A phenylalanine, set in a helix among isoleucines, tyrosines and glutamates, marks the binding site on this Listeria protein of the ArsD arsenic metallochaperone family. The binder is a nanobody, numbered sequentially along its chain. All structures and binding effects described here are computed, not measured.

Target: MIKIDYFYSPEKESEINLEIWQSFIDSGEEGLRIYQEYKNDIYNIQLHQVTSVDQNGFPGLVEDLLICNEMSALPILVVNHKVYQHGSFSLIEAIEDILDIGLSIQVEE

Starting nanobody: DVQLQESGGGLVQAGGSLRLSCAASGSISRFPLMGWWRQAPGKEREFVARITRRGRTELADSVKGRFTISIDSAENTLALQMNRLKPEDTAVYYCFAFFIREYWGQGTQVTVSS

Computed backbone of the complex, before any changes:
């Protein structure tokens, strides 16, 4: 099982990134079957909106990052209870690495 | 099982136009993301255009203003309108769709002669 918790600011997050994440969640059992057939694994994905550093219920490592960096710590990507990446990173590349899939989407820079 | 089929490629003179189409097996509305990539001989596959299910588009800088991407839900197709074609646009063009995993068409050749 690949457990993913993604903490983000709704004001700053890319709509394309959120549509990709939300498509995994919205697909329900169909998405899990497709992924299991493709990679022989299962995922659990939860998205967490963060509007204030003073919110309760953050995991300890997430809380520590928010204390040190405030809202600039976001987004925070947690995989299997460990911070995988935070702040400035390519979410598309992270999804490809974590889920071992090819999204074949490159942002020109 | 998703299948994507491109059509509309061919030979065209510089300054001309082509319209590529991609048909999908099953409803195209299930894909949160679709697009076009291209590969010229000896080069890596490069991004051309993408469109979300909600209609948001992004185009590569090299084709911005010349290419238009669209979805026709009634015909269940993805389209790429290519105007003012240049020899640099010569490539195999691939239809791309995403739903949990990536799906690719077999490609269609576009050749732009000077």
């Amino acid at each position: 099982m690949i457990k993913i918790d993604y903490f983000y600011s709704p004001e700053k997050e890319s709509e394309i990134n959120l549509e990709i994440w939300q498509s995994f969640i919205d697909s329900g059992e169909e998405g899990l079957r497709i992924y299991q057939e493709y990679k022989n694994d299962i995922y659990n994905i939860q998205l967490h909106q963060v509007t204030s550093v003073d919110q309760n219920g953050f995991p300890g490592l997430v809380e520590d990052l928010l204390i040190c960096n405030e809202m600039s710590a976001l987004p925070i990507l947690v995989v299997n209870h460990k911070v995988y990446q935070h702040g400035s990173f390519s979410l598309i590349e992270a999804i490809e690495d974590i889920l071992d899939i090819g999204l074949s989407i490159q942002v020109e820079e | 099982d998703v299948q994507l089929q491109e059509s509309g490629g061919g030979l065209v003179q510089a300054g001309g136009s082509l319209r590529l189409s991609c048909a999908a097996s099953g409803s195209i509305s299930r894909f949160p993301l679709m697009g076009w990539w291209r590969q010229a001989p000896g080069k890596e596959r490069e991004f051309v255009a993408r469109i979300t299910r909600r209609g948001r588009t992004e185009l590569a800088d090299s084709v911005k203003g010349r290419f238009t991407i669209s979805i026709d839900s009634a015909e269940n197709t993805l389209a790429l309108q290519m105007n003012r074609l240049k020899p640099e646009d010569t490539a195999v063009y691939y239809c791309f769709a995403f739903f949990i995993r990536e799906y690719w068409g077999q490609g269609t050749q576009v050749t732009v002669s000077s």

Each trial mutates the reference, the best design so far, which at first is the starting nanobody.

Problem 1. What does R101D do in CDR3?

Solution. Predicted affinity falls sharply. Binder R101 lies against target I34 and Y38, whereas the variant has no reliable binding pose. A short, charged aspartate probably cannot replace arginine's hydrocarbon stem there.

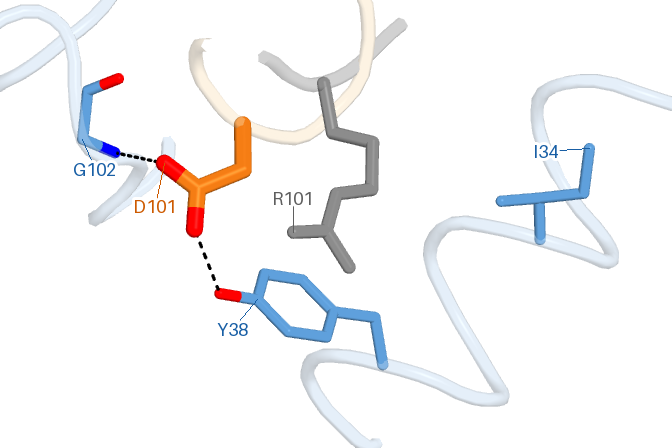
R101D near target I34, Y38 and G102, with the old side chain gray, the new one orange and target residues blue. These views use one predicted model apiece and draw its polar contacts as dashes; the description keeps to bonds found in a majority of the models.

Problem 2. How does R56L in CDR2 fare with F96V in CDR3?

Solution. The pair ranks lower. Binder position 56 trades a salt bridge with target E15 for nonpolar contact with I16, and the smaller V96 loses target L103. Binder R54 gains a salt bridge to target E19, but binder E102 loses its hydrogen bonds to target Y38 and the G102 backbone. The losses apparently outweigh the gains.

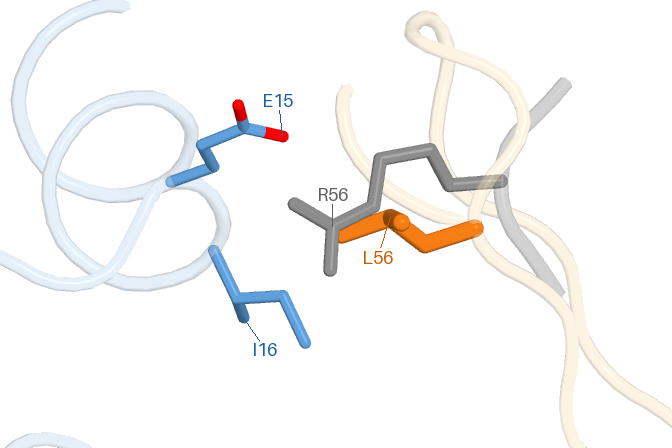
R56L beside target E15 and I16.

Problem 3. What follows from R54H in CDR2 plus Y103I in CDR3?

Solution. The combination is predicted to be very damaging, and its pose is uncertain. Binder R54 only grazes target E19, as binder Y103 does target I34, so these contacts do not explain the result.

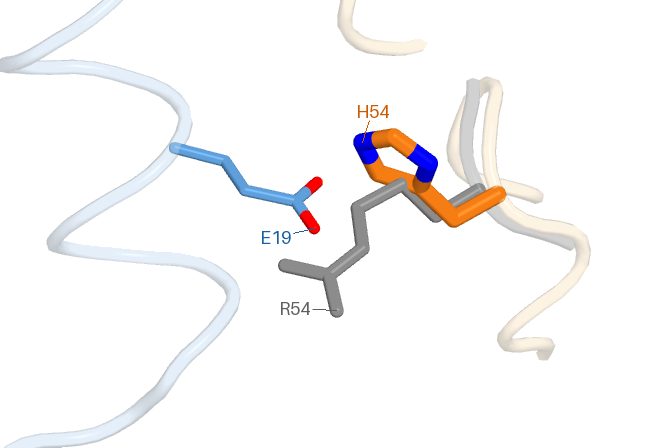
R54H near target E19, overlaid on the reference pose.

Problem 4. How does F99M affect CDR3?

Solution. It is computed to be strongly unfavorable. Binder F99 covers target S27, E30 and I34, but the methionine variant cannot be placed with confidence. This helical surface may need a flat, rigid ring more than a flexible chain.

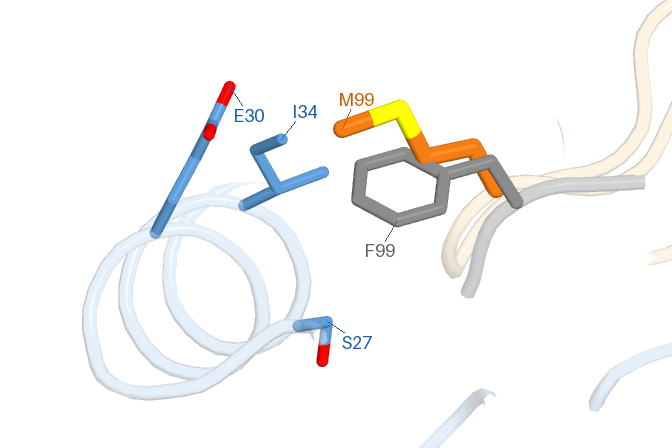
F99M with target S27, E30 and I34.

Problem 5. What happens with R50N in CDR2 and I100A in CDR3?

Solution. Predicted affinity drops steeply, and no dependable pose remains. Binder R50 merely brushes target I92 and V107, while binder I100 nestles among target F24, S27, G31, I34 and Y35. Alanine would leave that hydrophobic hollow underfilled, a plausible cause, though the mutations are not separated.

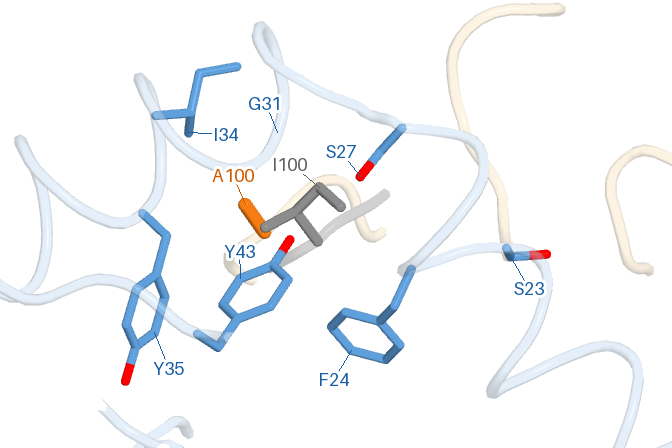
I100A among target F24, S27, G31, I34 and Y35.

Problem 6. How do L33E in CDR1 and F98Y in CDR3 perform?

Solution. They rank far lower, without a trustworthy pose. Binder L33 has no lasting target contact, but F98 rests against target F24, I101 and L103. Either a hydroxyl in that nonpolar patch or the new charge could be responsible.

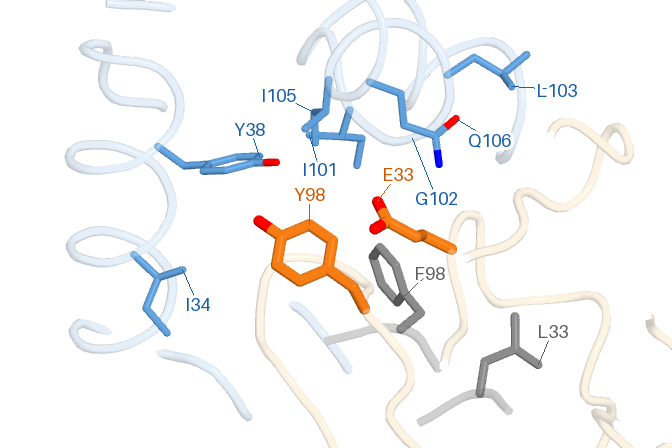
F98Y and L33E, with target residues including I101 and L103.

Problem 7. What is the effect of P32V in CDR1 with R101L in CDR3?

Solution. Predicted affinity rises, and both mutations enter the reference. Binder V32 keeps proline's contact with target S23 and adds E19. Binder L101 keeps target I34 and Y38 and adds I101, a nonpolar setting that plausibly suits leucine. There are costs: binder W37 loses target S104, binder F96 and F98 lose target L103, and binder E102 now sits near the like charge of target E96. Neither mutation can be credited alone.

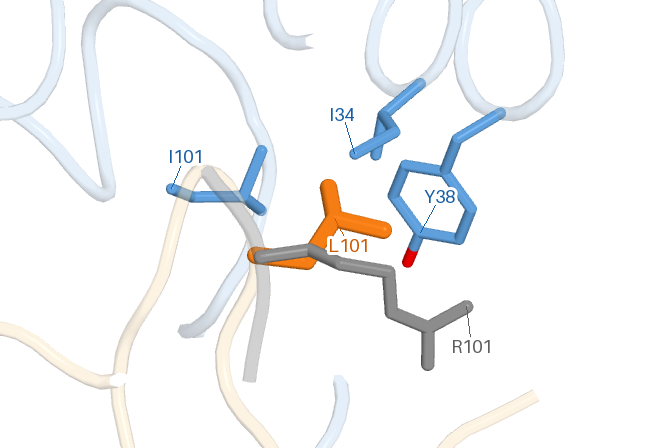
R101L against target I34, Y38 and I101.

Problem 8. What does S29Y do in CDR1?

Solution. It is predicted to be severely damaging, leaving the pose unresolved. Binder S29 makes no consistent contact with the target, so the interface offers no explanation. The bulky ring might disturb the loop.

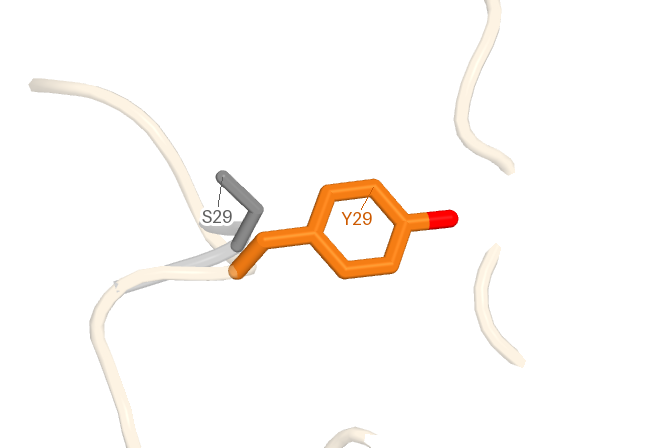
S29Y overlaid on the reference pose, with no target residue close enough to draw.

Problem 9. How does L33Q in CDR1 fare with R54G in CDR2?

Solution. The variant ranks much lower and has no convincing pose. Binder L33 lightly touches target I20, and binder R54 now leans on target E19. Glutamine adds polarity near an isoleucine, while glycine removes a positive side chain beside a glutamate. Either could matter.

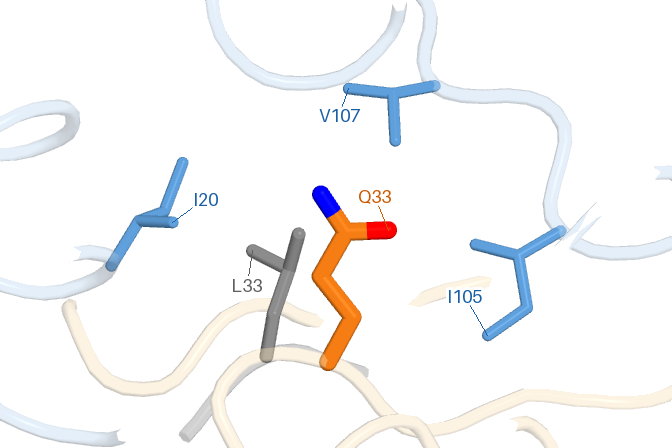
L33Q with target I20, I105 and V107.

Problem 10. What comes of T52H in CDR2?

Solution. Predicted affinity falls a long way. Binder T52 contacts target I16 and E19 and hydrogen-bonds to the latter, whereas the histidine variant has no settled pose. The ring is probably too large for a spot that accommodates a small hydroxyl side chain.

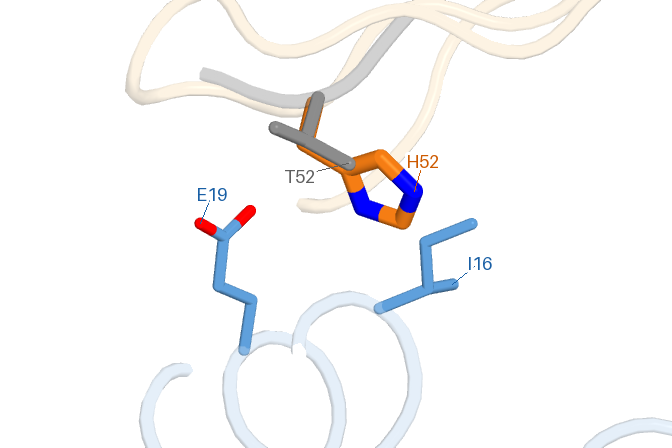
T52H beside target I16 and E19.

Problem 11. How does CDR3 respond to F99I with I100R?

Solution. The pair is computed to be highly unfavorable, with no reliable pose. Binder F99 lies over target S27 and I34, and binder I100 sits among target F24, G31, I34 and Y35. Burying arginine there is likely costly, and losing the neighboring ring may add to the harm.

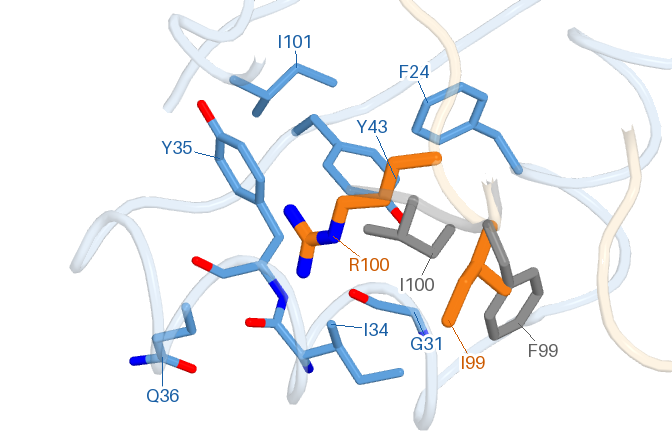
I100R and F99I overlaid on the reference pose, near target F24, G31, I34 and Y35.

Problem 12. What does R53Y do in CDR2?

Solution. It ranks lower. Binder R53 skims target E19 and S23, while tyrosine holds no stable contact. So little contact explains little, though a positive charge near the glutamate may help.

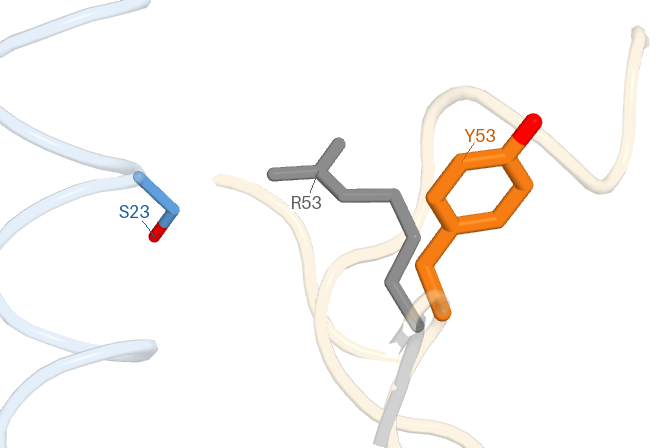
R53Y near target S23.

Problem 13. What is the effect of E102Y in CDR3?

Solution. It is predicted to be advantageous and joins the reference. Binder E102 presses against target E96, negative against negative. Tyrosine instead hydrogen-bonds to E96 and touches both it and target L103, so a likely repulsion becomes an attraction. Elsewhere, binder L33 meets target I92, binder W37 meets target L103, and binder R54 gains a backbone hydrogen bond with target E19.

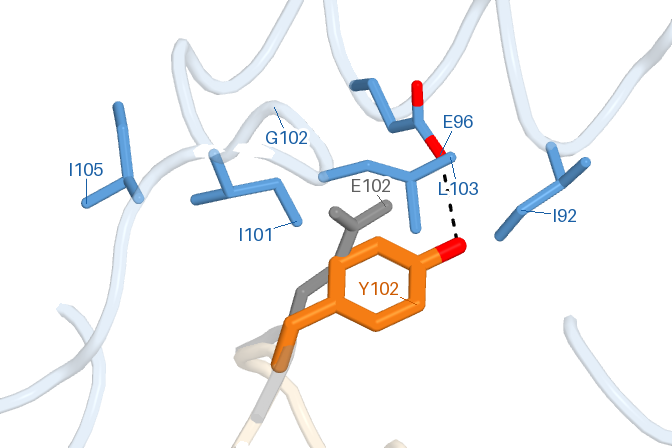
E102Y with target residues including E96 and L103.

Problem 14. How do V32N in CDR1 and Y102D in CDR3 perform?

Solution. Predicted affinity plunges, and the pose becomes uncertain. Binder V32 sits against target E19, I20 and S23, and binder Y102 bonds to target E96. Aspartate would bring negative charge back beside E96, and asparagine may suit I20 poorly. Their separate effects are unknown.

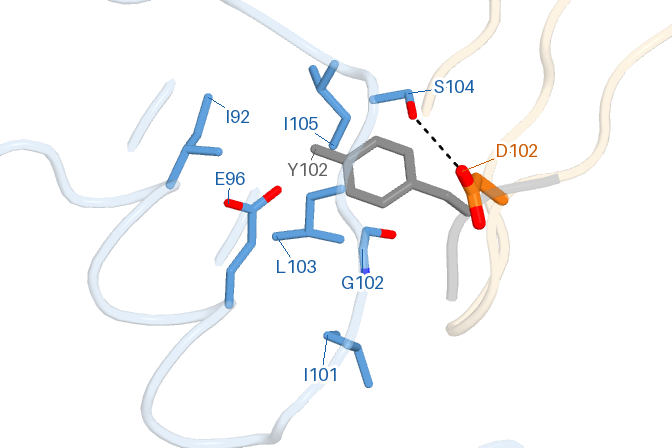
Y102D with target residues including E96 and L103.

Problem 15. What follows from T52S in CDR2 plus Y103I in CDR3?

Solution. This design ranks higher and becomes the reference. Binder S52 keeps the hydrogen bond to target E19 but gives up I16, which binder E58 now contacts. Binder position 103 loses its marginal touch on target I34. These shifts do not clearly explain the gain or assign it to either mutation. Since Y103I is accommodated here, R54H becomes the likelier culprit in trial 3, although the background differs.

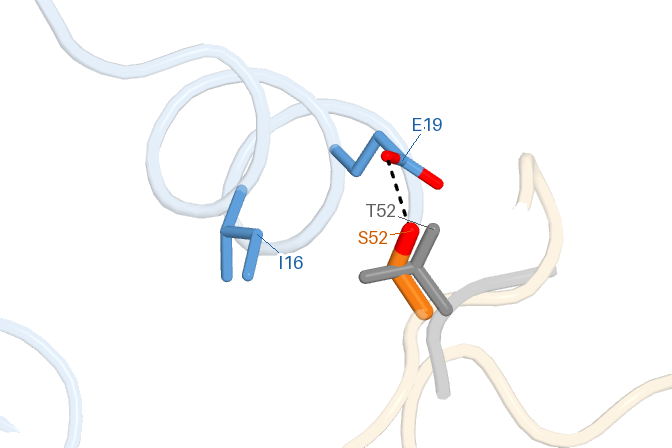
T52S beside target I16 and E19.

Problem 16. What happens with R56N in CDR2 and F99Q in CDR3?

Solution. Together they are predicted to be very damaging, and no credible pose emerges. Binder R56 lies along target E15 and I16, and binder F99 covers target S27 and I34. Asparagine lacks arginine's reach and charge, while glutamine, like methionine earlier, lacks the ring.

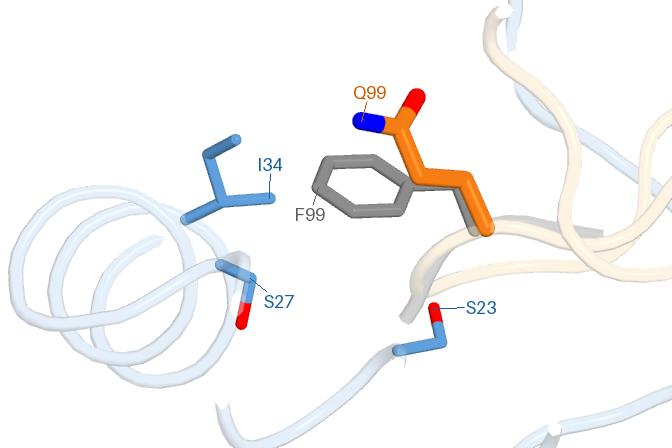
F99Q near target S23, S27 and I34.

Problem 17. How does L33T in CDR1 fare with F98S in CDR3?

Solution. The pair ranks far lower, with its pose in doubt. Binder L33 now contacts target I20 and I92, and binder F98 contacts target F24, I92 and I101. Smaller, polar side chains presumably leave this hydrophobic surface poorly covered.

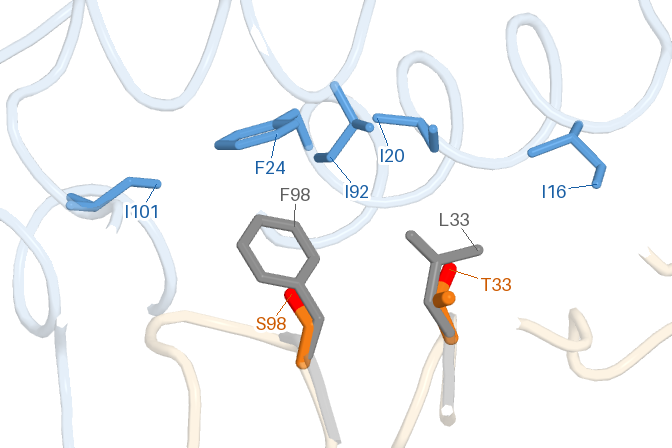
F98S and L33T overlaid on the reference pose, near target I20, F24, I92 and I101.

Problem 18. What does Y102E do in CDR3?

Solution. This reversion is computed to be strongly unfavorable. Binder Y102 rests on target E96 and hydrogen-bonds to it, while the glutamate variant has no dependable pose. Restoring like charges probably causes the loss, in agreement with trial 13.

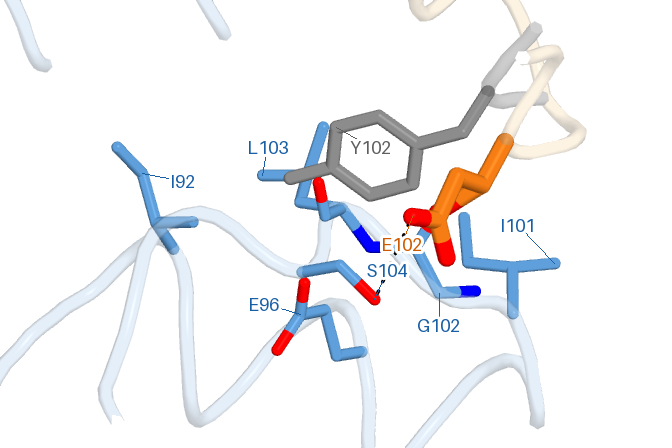
Y102E with target residues including E96 and L103.

The best design is that of trial 15, carrying P32V, T52S, R101L, E102Y and Y103I. It ranks far above the start, and its interface is predicted with confidence.

Final nanobody: DVQLQESGGGLVQAGGSLRLSCAASGSISRFVLMGWWRQAPGKEREFVARISRRGRTELADSVKGRFTISIDSAENTLALQMNRLKPEDTAVYYCFAFFILYIWGQGTQVTVSS

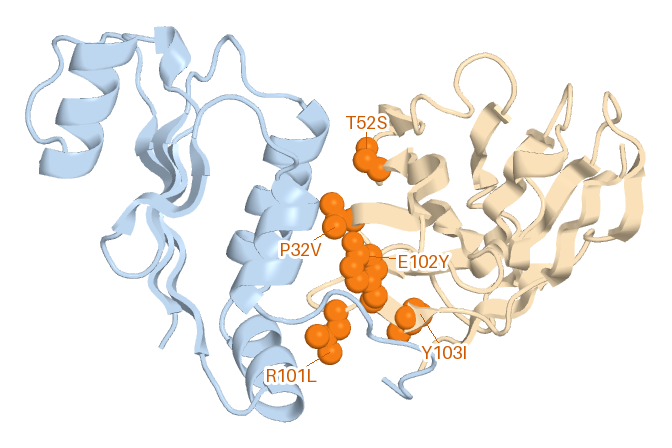
The final complex, with the target pale blue, the binder pale orange and side chains that differ from the start as orange spheres.

The predictions favor a hydrophobic CDR3 at the center of the interface. Binder F98 covers target F24, I92 and I101, and binder F99 lays its ring over target S27 and I34. Binder I100 fills the hollow by target F24, G31, I34 and Y35, while binder L101 meets target I34, Y38 and I101. In CDR1, the nonpolar V32 and L33 extend coverage to target S23, I20 and I92. Support for many of these choices comes only from paired mutations.

Around that center, the predictions favor partners for the target's glutamates: binder Y102 for E96, a small hydroxyl at binder position 52 for E19, and arginines at binder positions 53, 54 and 56 near E19 and E15. Binder R30, never varied, forms a salt bridge with target E30. The changes to avoid are acidic residues at binder positions 101 and 102, loss of the ring at 99, small or polar replacements in the hydrophobic center, and bulky rings at 29 or 52.